Mutational analysis of a minibinder against a DUF1798 protein

The binder covers a surface built from helices and neighboring loops, where exposed aromatic side chains lie among charged and polar ones. This surface belongs to the DUF1798 domain-containing protein of Peribacillus deserti, and the binder is a 93-residue miniprotein.

Target sequence: MENRRNRLIQSTEELLELTDQIETIFNQVKEDKQERDFFEEVRPFAEAAKTLTDQWMELALEYVREENPKHIYKEQIEQAGELISTCSVQAFFPSTSLKRFKNQLQSIRYTLQAILLHIKDR

Starting binder sequence: SAQQRAVATLLRRIKDLDQLLSFDEFRALIKELEAAPGSENFQYTDERIEYFFRNAKKLKRKQGDHSHPDKVTMKLLVEVAIVLFGLDAKKFQ

Computed backbone of the complex, before any changes:
Amino acid sequence: MENRRNRLIQSTEELLELTDQIETIFNQVKEDKQERDFFEEVRPFAEAAKTLTDQWMELALEYVREENPKHIYKEQIEQAGELISTCSVQAFFPSTSLKRFKNQLQSIRYTLQAILLHIKDR
Amino acid sequence: SAQQRAVATLLRRIKDLDQLLSFDEFRALIKELEAAPGSENFQYTDERIEYFFRNAKKLKRKQGDHSHPDKVTMKLLVEVAIVLFGLDAKKFQ
Repeated sequence: MENRRNRLIQSTEELLELTDQIETIFNQVKEDKQERDFFEEVRPFAEAAKTLTDQWMELALEYVREENPKHIYKEQIEQAGELISTCSVQAFFPSTSLKRFKNQLQSIRYTLQAILLHIKDR
Repeated sequence: SAQQRAVATLLRRIKDLDQLLSFDEFRALIKELEAAPGSENFQYTDERIEYFFRNAKKLKRKQGDHSHPDKVTMKLLVEVAIVLFGLDAKKFQ
């Protein structure tokens, strides 16, 4: 139980770092508008993001099921996971909407930070 | 996810993974996957679709298939869609 909470903390912090990386990619691509290579950049990043997200999702869903934290729901976890995976690819395209993308990142960060707050305060 | 289910539904309809697709056919299927029931309202620009088609052709060549250089297989569409939609590749093998 305590070991699983520590793994969830570490995994959630890894996703916050990933979210920062996604935002950095988006800002660079939006500015220079240079096409990124699919095999050397896009696919490897998307696959790494998916691996981290799936690992986090399993730990986070188990935490919600077993500890029933106040104001953190299964649907929020599933939505955050889907958004991270989507944003990890969308970041590579200059045509991606700035406002919508930033709102999606804010939603991801809100869920991740809410989890960390509840784990550390319980 | 909704996208995982959309791709699975497409695979159930398509019996020949070696079926060749032109760009227009590829684009139509990507739009179908985007519009599938339960999927989020997600709009793919022609820029993005063209990017994926070019890279599906490149993937085909990397796999040793140099035939029909302006077409891709249904299998390659699925492989690219797995990346595009953040799907679990292991669930399609």

All structures and binding outcomes here are computed, and none has been measured. Every mutation is in the binder, and each variant is built on and compared with the reference, the best design up to that point.

R48D+F52S is strongly disfavored by the calculation. In the starting design's third helix, Arg48 lies against target Phe93 and hydrogen-bonds to target Thr96, while Phe52 meets target Phe38 and Phe93. Asp48 only grazes the target, Ser52 makes no lasting contact, and the backbone hydrogen bond from binder Gly86 to target Lys50 disappears. Short polar side chains probably cannot cover these rings, although the two mutations cannot be judged separately.

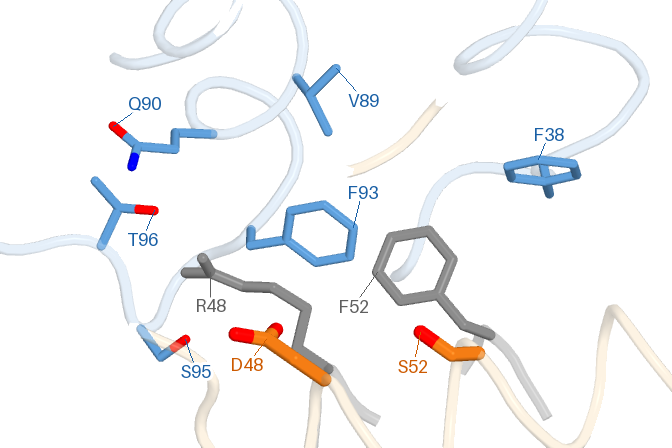
R48D+F52S near target Phe38, Phe93 and Thr96, with old side chains in gray, new ones in orange and target residues in blue. Only one of the repeated predictions is pictured each time, with dashes for its possible hydrogen bonds; the text follows the consensus of the predictions, so the two can differ.

With E47R, predicted affinity falls. Glu47, in the same helix, hydrogen-bonds to target Ser95, whereas Arg47 merely brushes target Pro94. The serine hydroxyl plausibly pairs better with a carboxylate here.

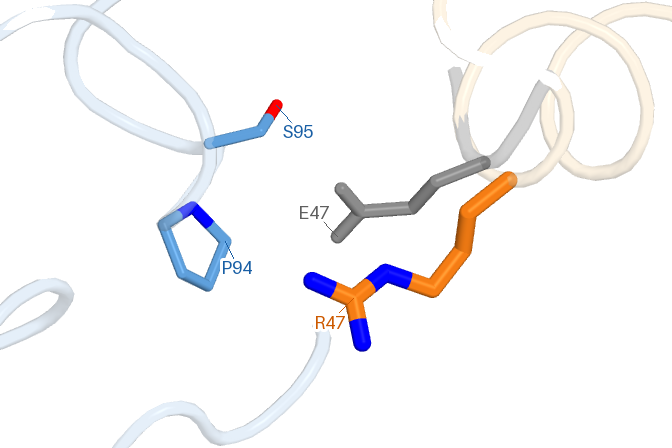
E47R beside target Pro94 and Ser95.

Y51T is computed to be highly unfavorable. Tyr51, also in the third helix, rests against target Glu35, Phe38 and Phe93 and hydrogen-bonds to the backbone of target Arg36 and Phe38. With threonine, the binder cannot be placed reliably on the target. Threonine keeps a hydroxyl but lacks the ring and its reach, which suggests that tyrosine serves as an anchor.

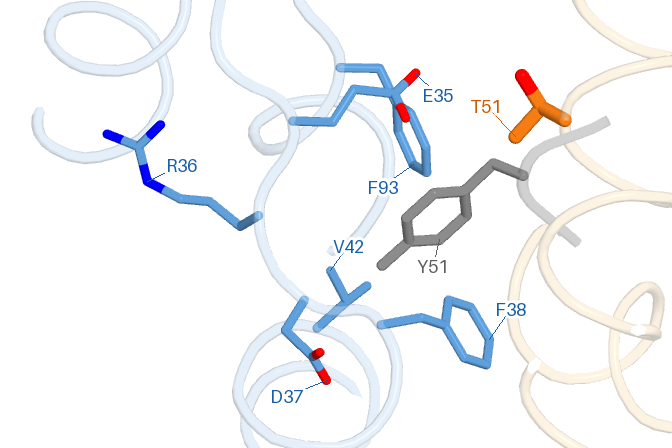
Y51T with target Glu35, Arg36, Phe38 and Phe93.

The calculation favors F42N. Phe42, in a binder loop, leans on target Thr86, while Asn42 instead hydrogen-bonds to target Gln90. Binder Gln3 also reaches target Glu82, and binder Asp88 no longer sits close to the like-charged target Asp54. An amide may suit this polar patch better than a ring does. F42N becomes the reference.

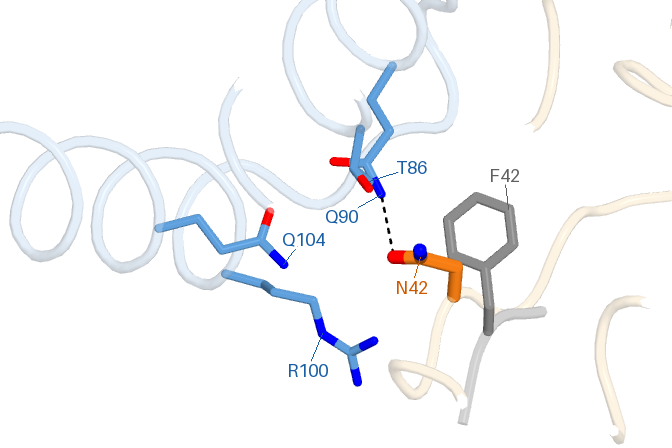
F42N near target Thr86 and Gln90.

Predicted affinity falls sharply for K62V+G86W. Lys62, in the third helix, touches target Phe39, a contact that valine does not keep. In the loop after the fourth helix, Trp86 lies against target Glu47 and Lys50, but the backbone hydrogen bond of Gly86 to that lysine is gone. The added bulk does not appear to compensate for these losses.

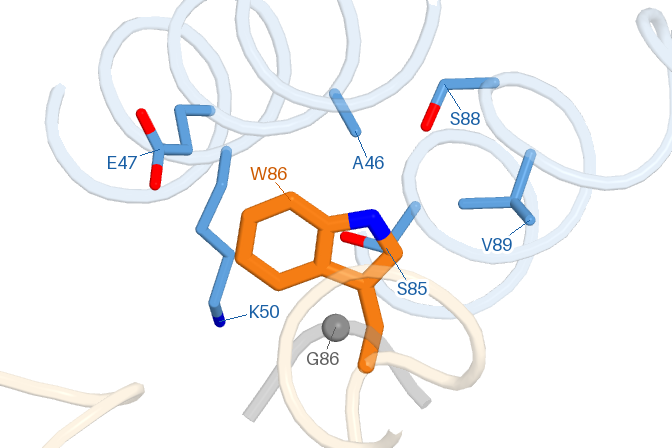
G86W among target Ala46, Glu47 and Lys50.

K62L+G86A is also strongly disfavored by the calculation. Leu62 makes no stable contact, and Ala86 meets target Ser85 instead of bonding to target Lys50. Since even alanine loses that bond, the loop may need a backbone shape that glycine adopts most easily. Both variants also remove Lys62, however, so either position could be responsible.

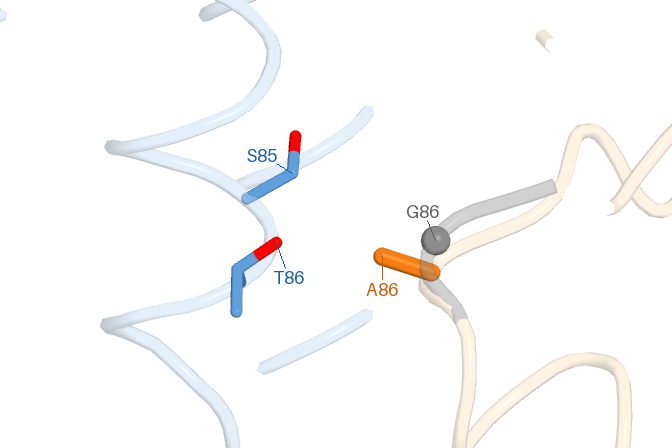
G86A beside target Ser85 and Thr86.

For N55H+L59E, both in the third helix, predicted affinity rises. Asn55 touches only target Phe38, whereas His55 lies along target Asp37, Phe38 and Phe39 and hydrogen-bonds to target Glu35, Asp37 and the Phe38 backbone. Glu59 keeps the contact that leucine made with target Phe39. The binder shifts, so that its Lys58 and Lys62 leave that ring for salt bridges with target Asp37 and Glu40, respectively, and its Leu76 moves against the ring. A flat, polar imidazole seems well matched to this acidic and aromatic loop, though its effect is not isolated. Both mutations are carried forward.

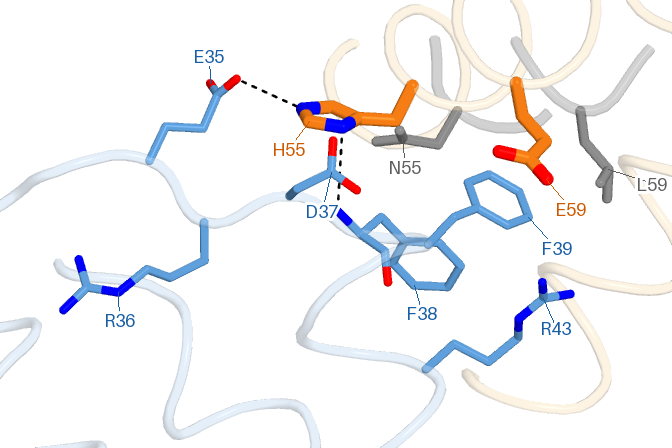
N55H+L59E along target Glu35, Asp37, Phe38 and Phe39.

Y51K causes a large fall in predicted affinity. Lysine forms a salt bridge with target Glu35, but gives up the tyrosine's contacts with target Phe38 and Phe93 and its hydrogen bonds to the loop backbone. A complementary charge appears to be a poor substitute for that combination.

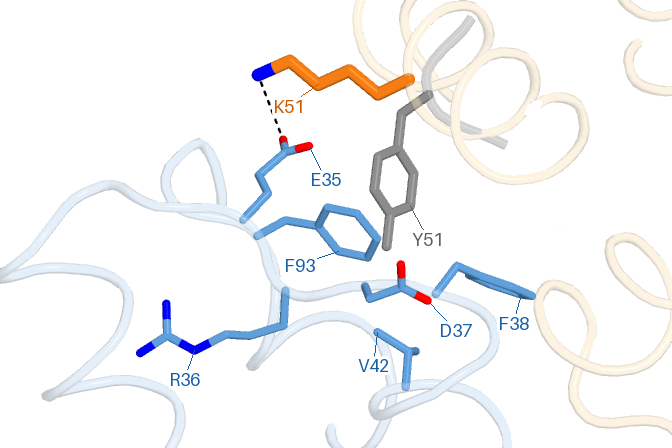
Y51K with target Glu35, Phe38 and Phe93.

F52L+E59Y is computed to be favorable. Leu52 keeps the contact with target Phe38 but releases target Phe93, which binder Tyr44 now meets. Binder Gln43 and Tyr44 also gain hydrogen bonds to target Gln90. Tyr59 stays against target Phe39, as glutamate did, and adds a hydrogen bond to target Arg43. The smaller leucine may let the neighboring binder loop settle, and tyrosine offers a broader face to the target ring, but their shares are unknown. This variant becomes the reference.

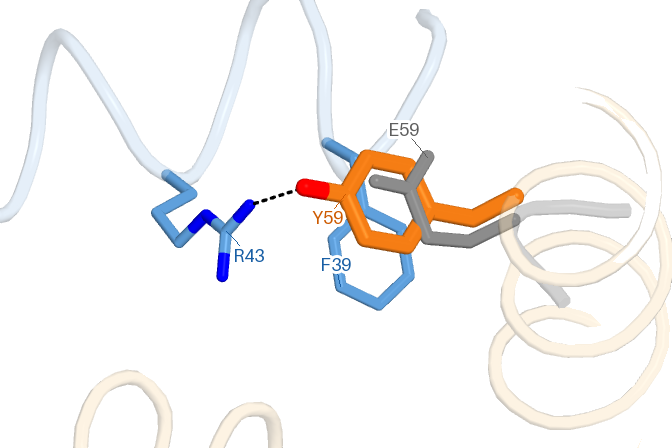
E59Y beside target Phe39 and Arg43.

The calculation strongly disfavors Y51N. Asparagine retains only the contact with target Glu35, losing both aromatic partners and the backbone hydrogen bonds. Binder Gln43 and Tyr44 also let go of the target, and a new salt bridge from binder Lys58 to target Glu40 does not make up the difference. Like threonine and lysine, asparagine lacks the hydroxyl-tipped ring that this site seems to require.

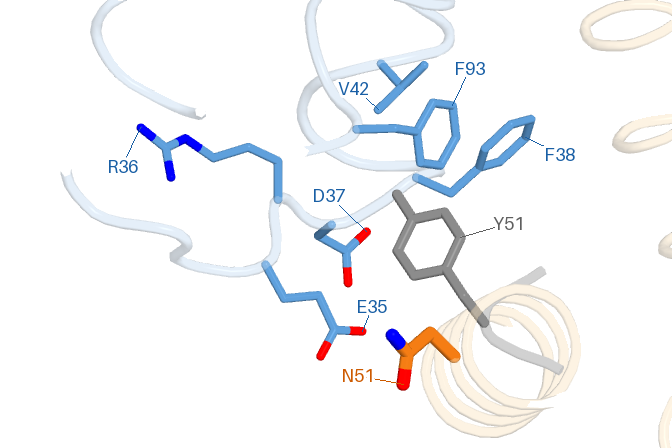
Y51N with target Glu35, Arg36, Phe38 and Phe93.

Predicted affinity falls with Y59W+L87D. Tryptophan still covers target Phe39 but makes no hydrogen bond to target Arg43. In the binder loop, Asp87 loses the faint contact of Leu87 with target Lys50, despite its opposite charge, and the adjacent Gly86 loses its backbone bond to that lysine. The cost could come from the disturbed loop, the larger ring or both.

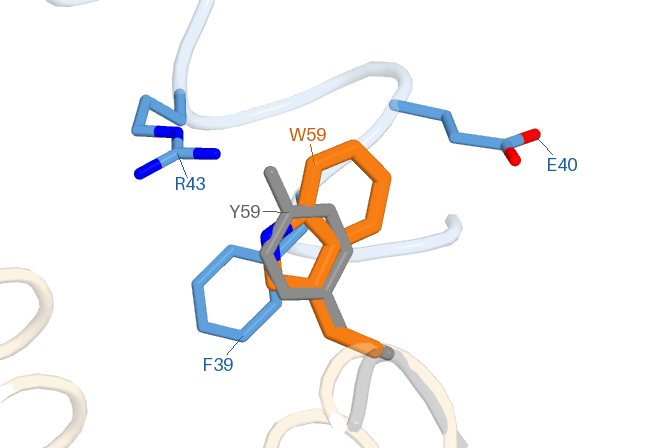
Y59W near target Phe39, Glu40 and Arg43.

Y59R+L84I leaves predicted affinity essentially unchanged. Arg59 keeps the contact with target Phe39 but replaces the hydrogen bond to target Arg43 with a nearby like charge. In the fourth helix, Ile84 meets target Phe38 just as leucine did, while binder Ala56 slips off target Phe39. The tolerance suggests that covering Phe39 matters more at position 59 than the hydrogen bond does.

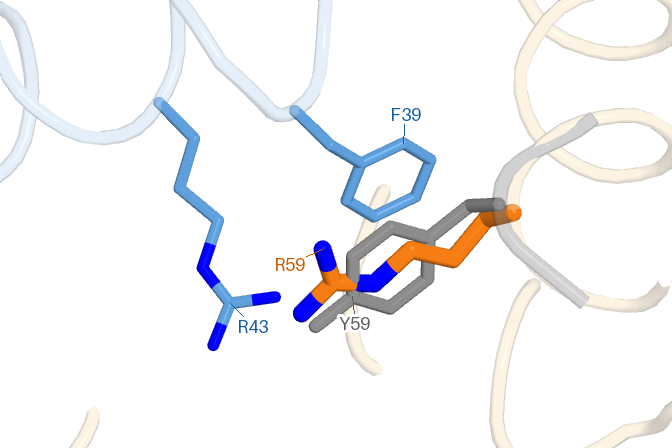
Y59R beside target Phe39 and Arg43.

S1N+A56Y is computed to be markedly unfavorable. At the binder's amino terminus, asparagine makes firmer contact with target Glu82 than serine did. In the third helix, Ala56 fits against target Phe39, yet the much larger Tyr56 scarcely reaches it. Binder Leu76 and Tyr44 also lose target Phe39 and Phe93, respectively. Crowding at position 56 is a plausible cause, although that mutation is not tested alone.

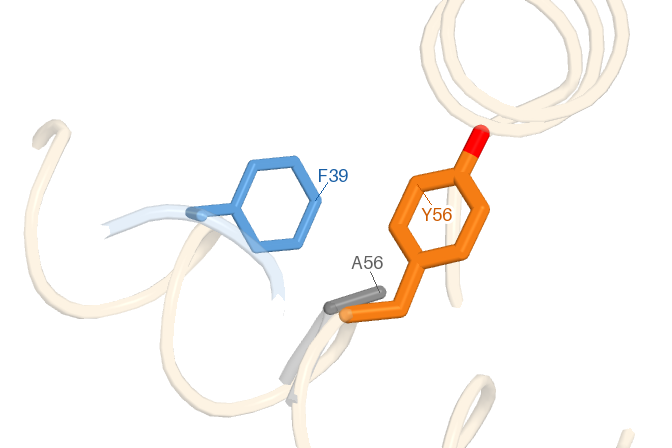
A56Y next to target Phe39.

D88E is neutral in the calculation. In the reference, Asp88 of the binder loop is again close to target Asp54, and glutamate keeps the same pairing of negative charges. Lengthening the side chain presumably leaves any repulsion in place.

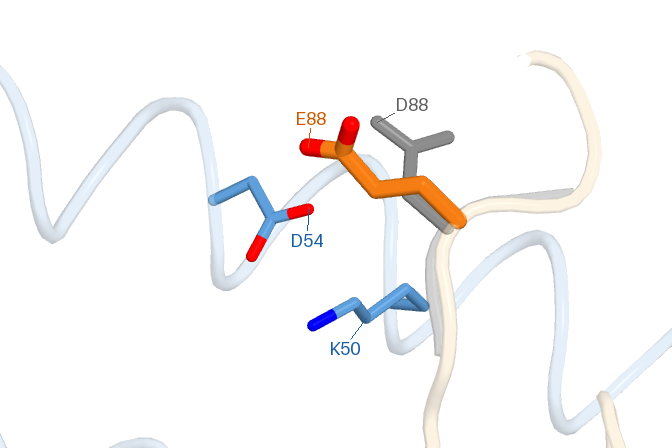
D88E near target Lys50 and Asp54.

With S22D+Y59H, predicted affinity stays about level. Binder loop position 22 has no persistent target contact with either side chain. His59 remains against target Phe39 without bonding to target Arg43, again suggesting that this hydrogen bond is dispensable.

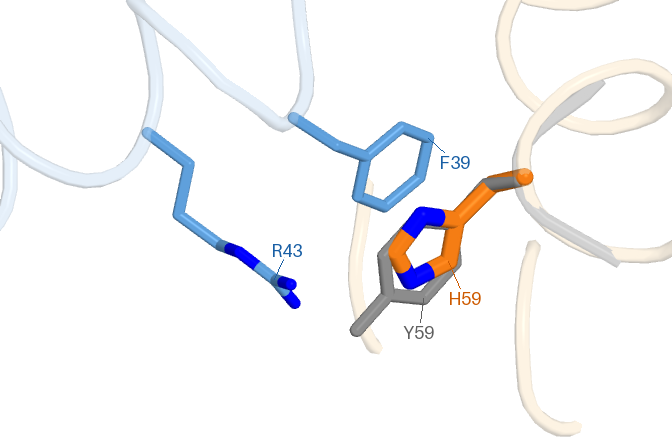
Y59H beside target Phe39 and Arg43.

Y44L+L87V is disfavored by the calculation. Tyr44 hydrogen-bonds to target Gln90 and rests on target Phe93, and leucine does neither. Binder Gln43 and Arg48 also lose their bonds to that glutamine, and binder Leu84 leaves target Phe38. Val87 skims target Lys50 much as leucine did, so the missing tyrosine is the likelier cause, though this remains an inference.

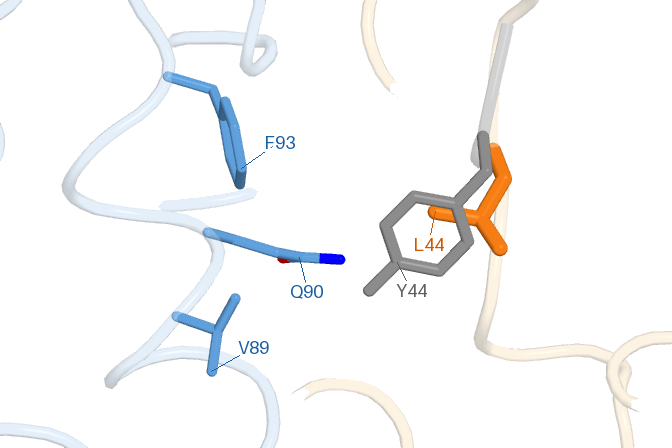
Y44L near target Val89, Gln90 and Phe93.

The best design overall is the reference established by F52L+E59Y, which differs from the start by F42N+F52L+N55H+L59Y. Its predicted affinity is far higher than that of the starting design, and its interface is modelled with confidence.

Final binder sequence: SAQQRAVATLLRRIKDLDQLLSFDEFRALIKELEAAPGSENNQYTDERIEYLFRHAKKYKRKQGDHSHPDKVTMKLLVEVAIVLFGLDAKKFQ

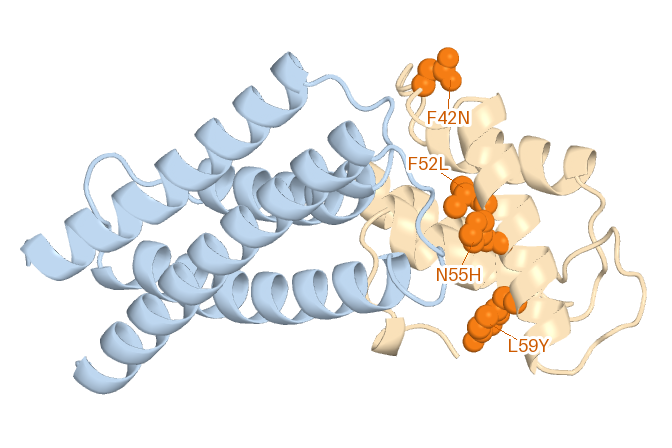
The final complex, with the target in pale blue, the binder in pale orange and side chains that differ from the start as orange spheres.

The predictions favor a binder that covers target Phe38, Phe39 and Phe93 while hydrogen-bonding to the groups around them. Binder Tyr51 is the clearest requirement, joining aromatic contact to backbone recognition. Binder Leu52, Val80, Val83 and Leu84 supply aliphatic surface around target Phe38, while Ala56, Leu76 and a sizeable side chain at position 59 (tyrosine, histidine or arginine) suit target Phe39. Binder His55 fits the target's acidic loop, where binder Arg54, Lys58 and Lys62 pair with target Glu35, Asp37 and Glu40, and binder Glu79 answers target Arg43.

Near target Gln90 and Phe93, the calculation favors binder side chains that can hydrogen-bond, namely Gln43, Tyr44 and Arg48. It also prefers Asn42 to phenylalanine and Glu47 to arginine, although neither is among the final model's main contacts. The predictions argue most firmly against replacing Tyr51 with a nonaromatic residue. On the weaker evidence of paired mutations, they also discourage short polar residues at positions 48 and 52, bulk at 56, leucine at 44, aliphatic replacements for Lys62, and changes that break the backbone bond between binder Gly86 and target Lys50.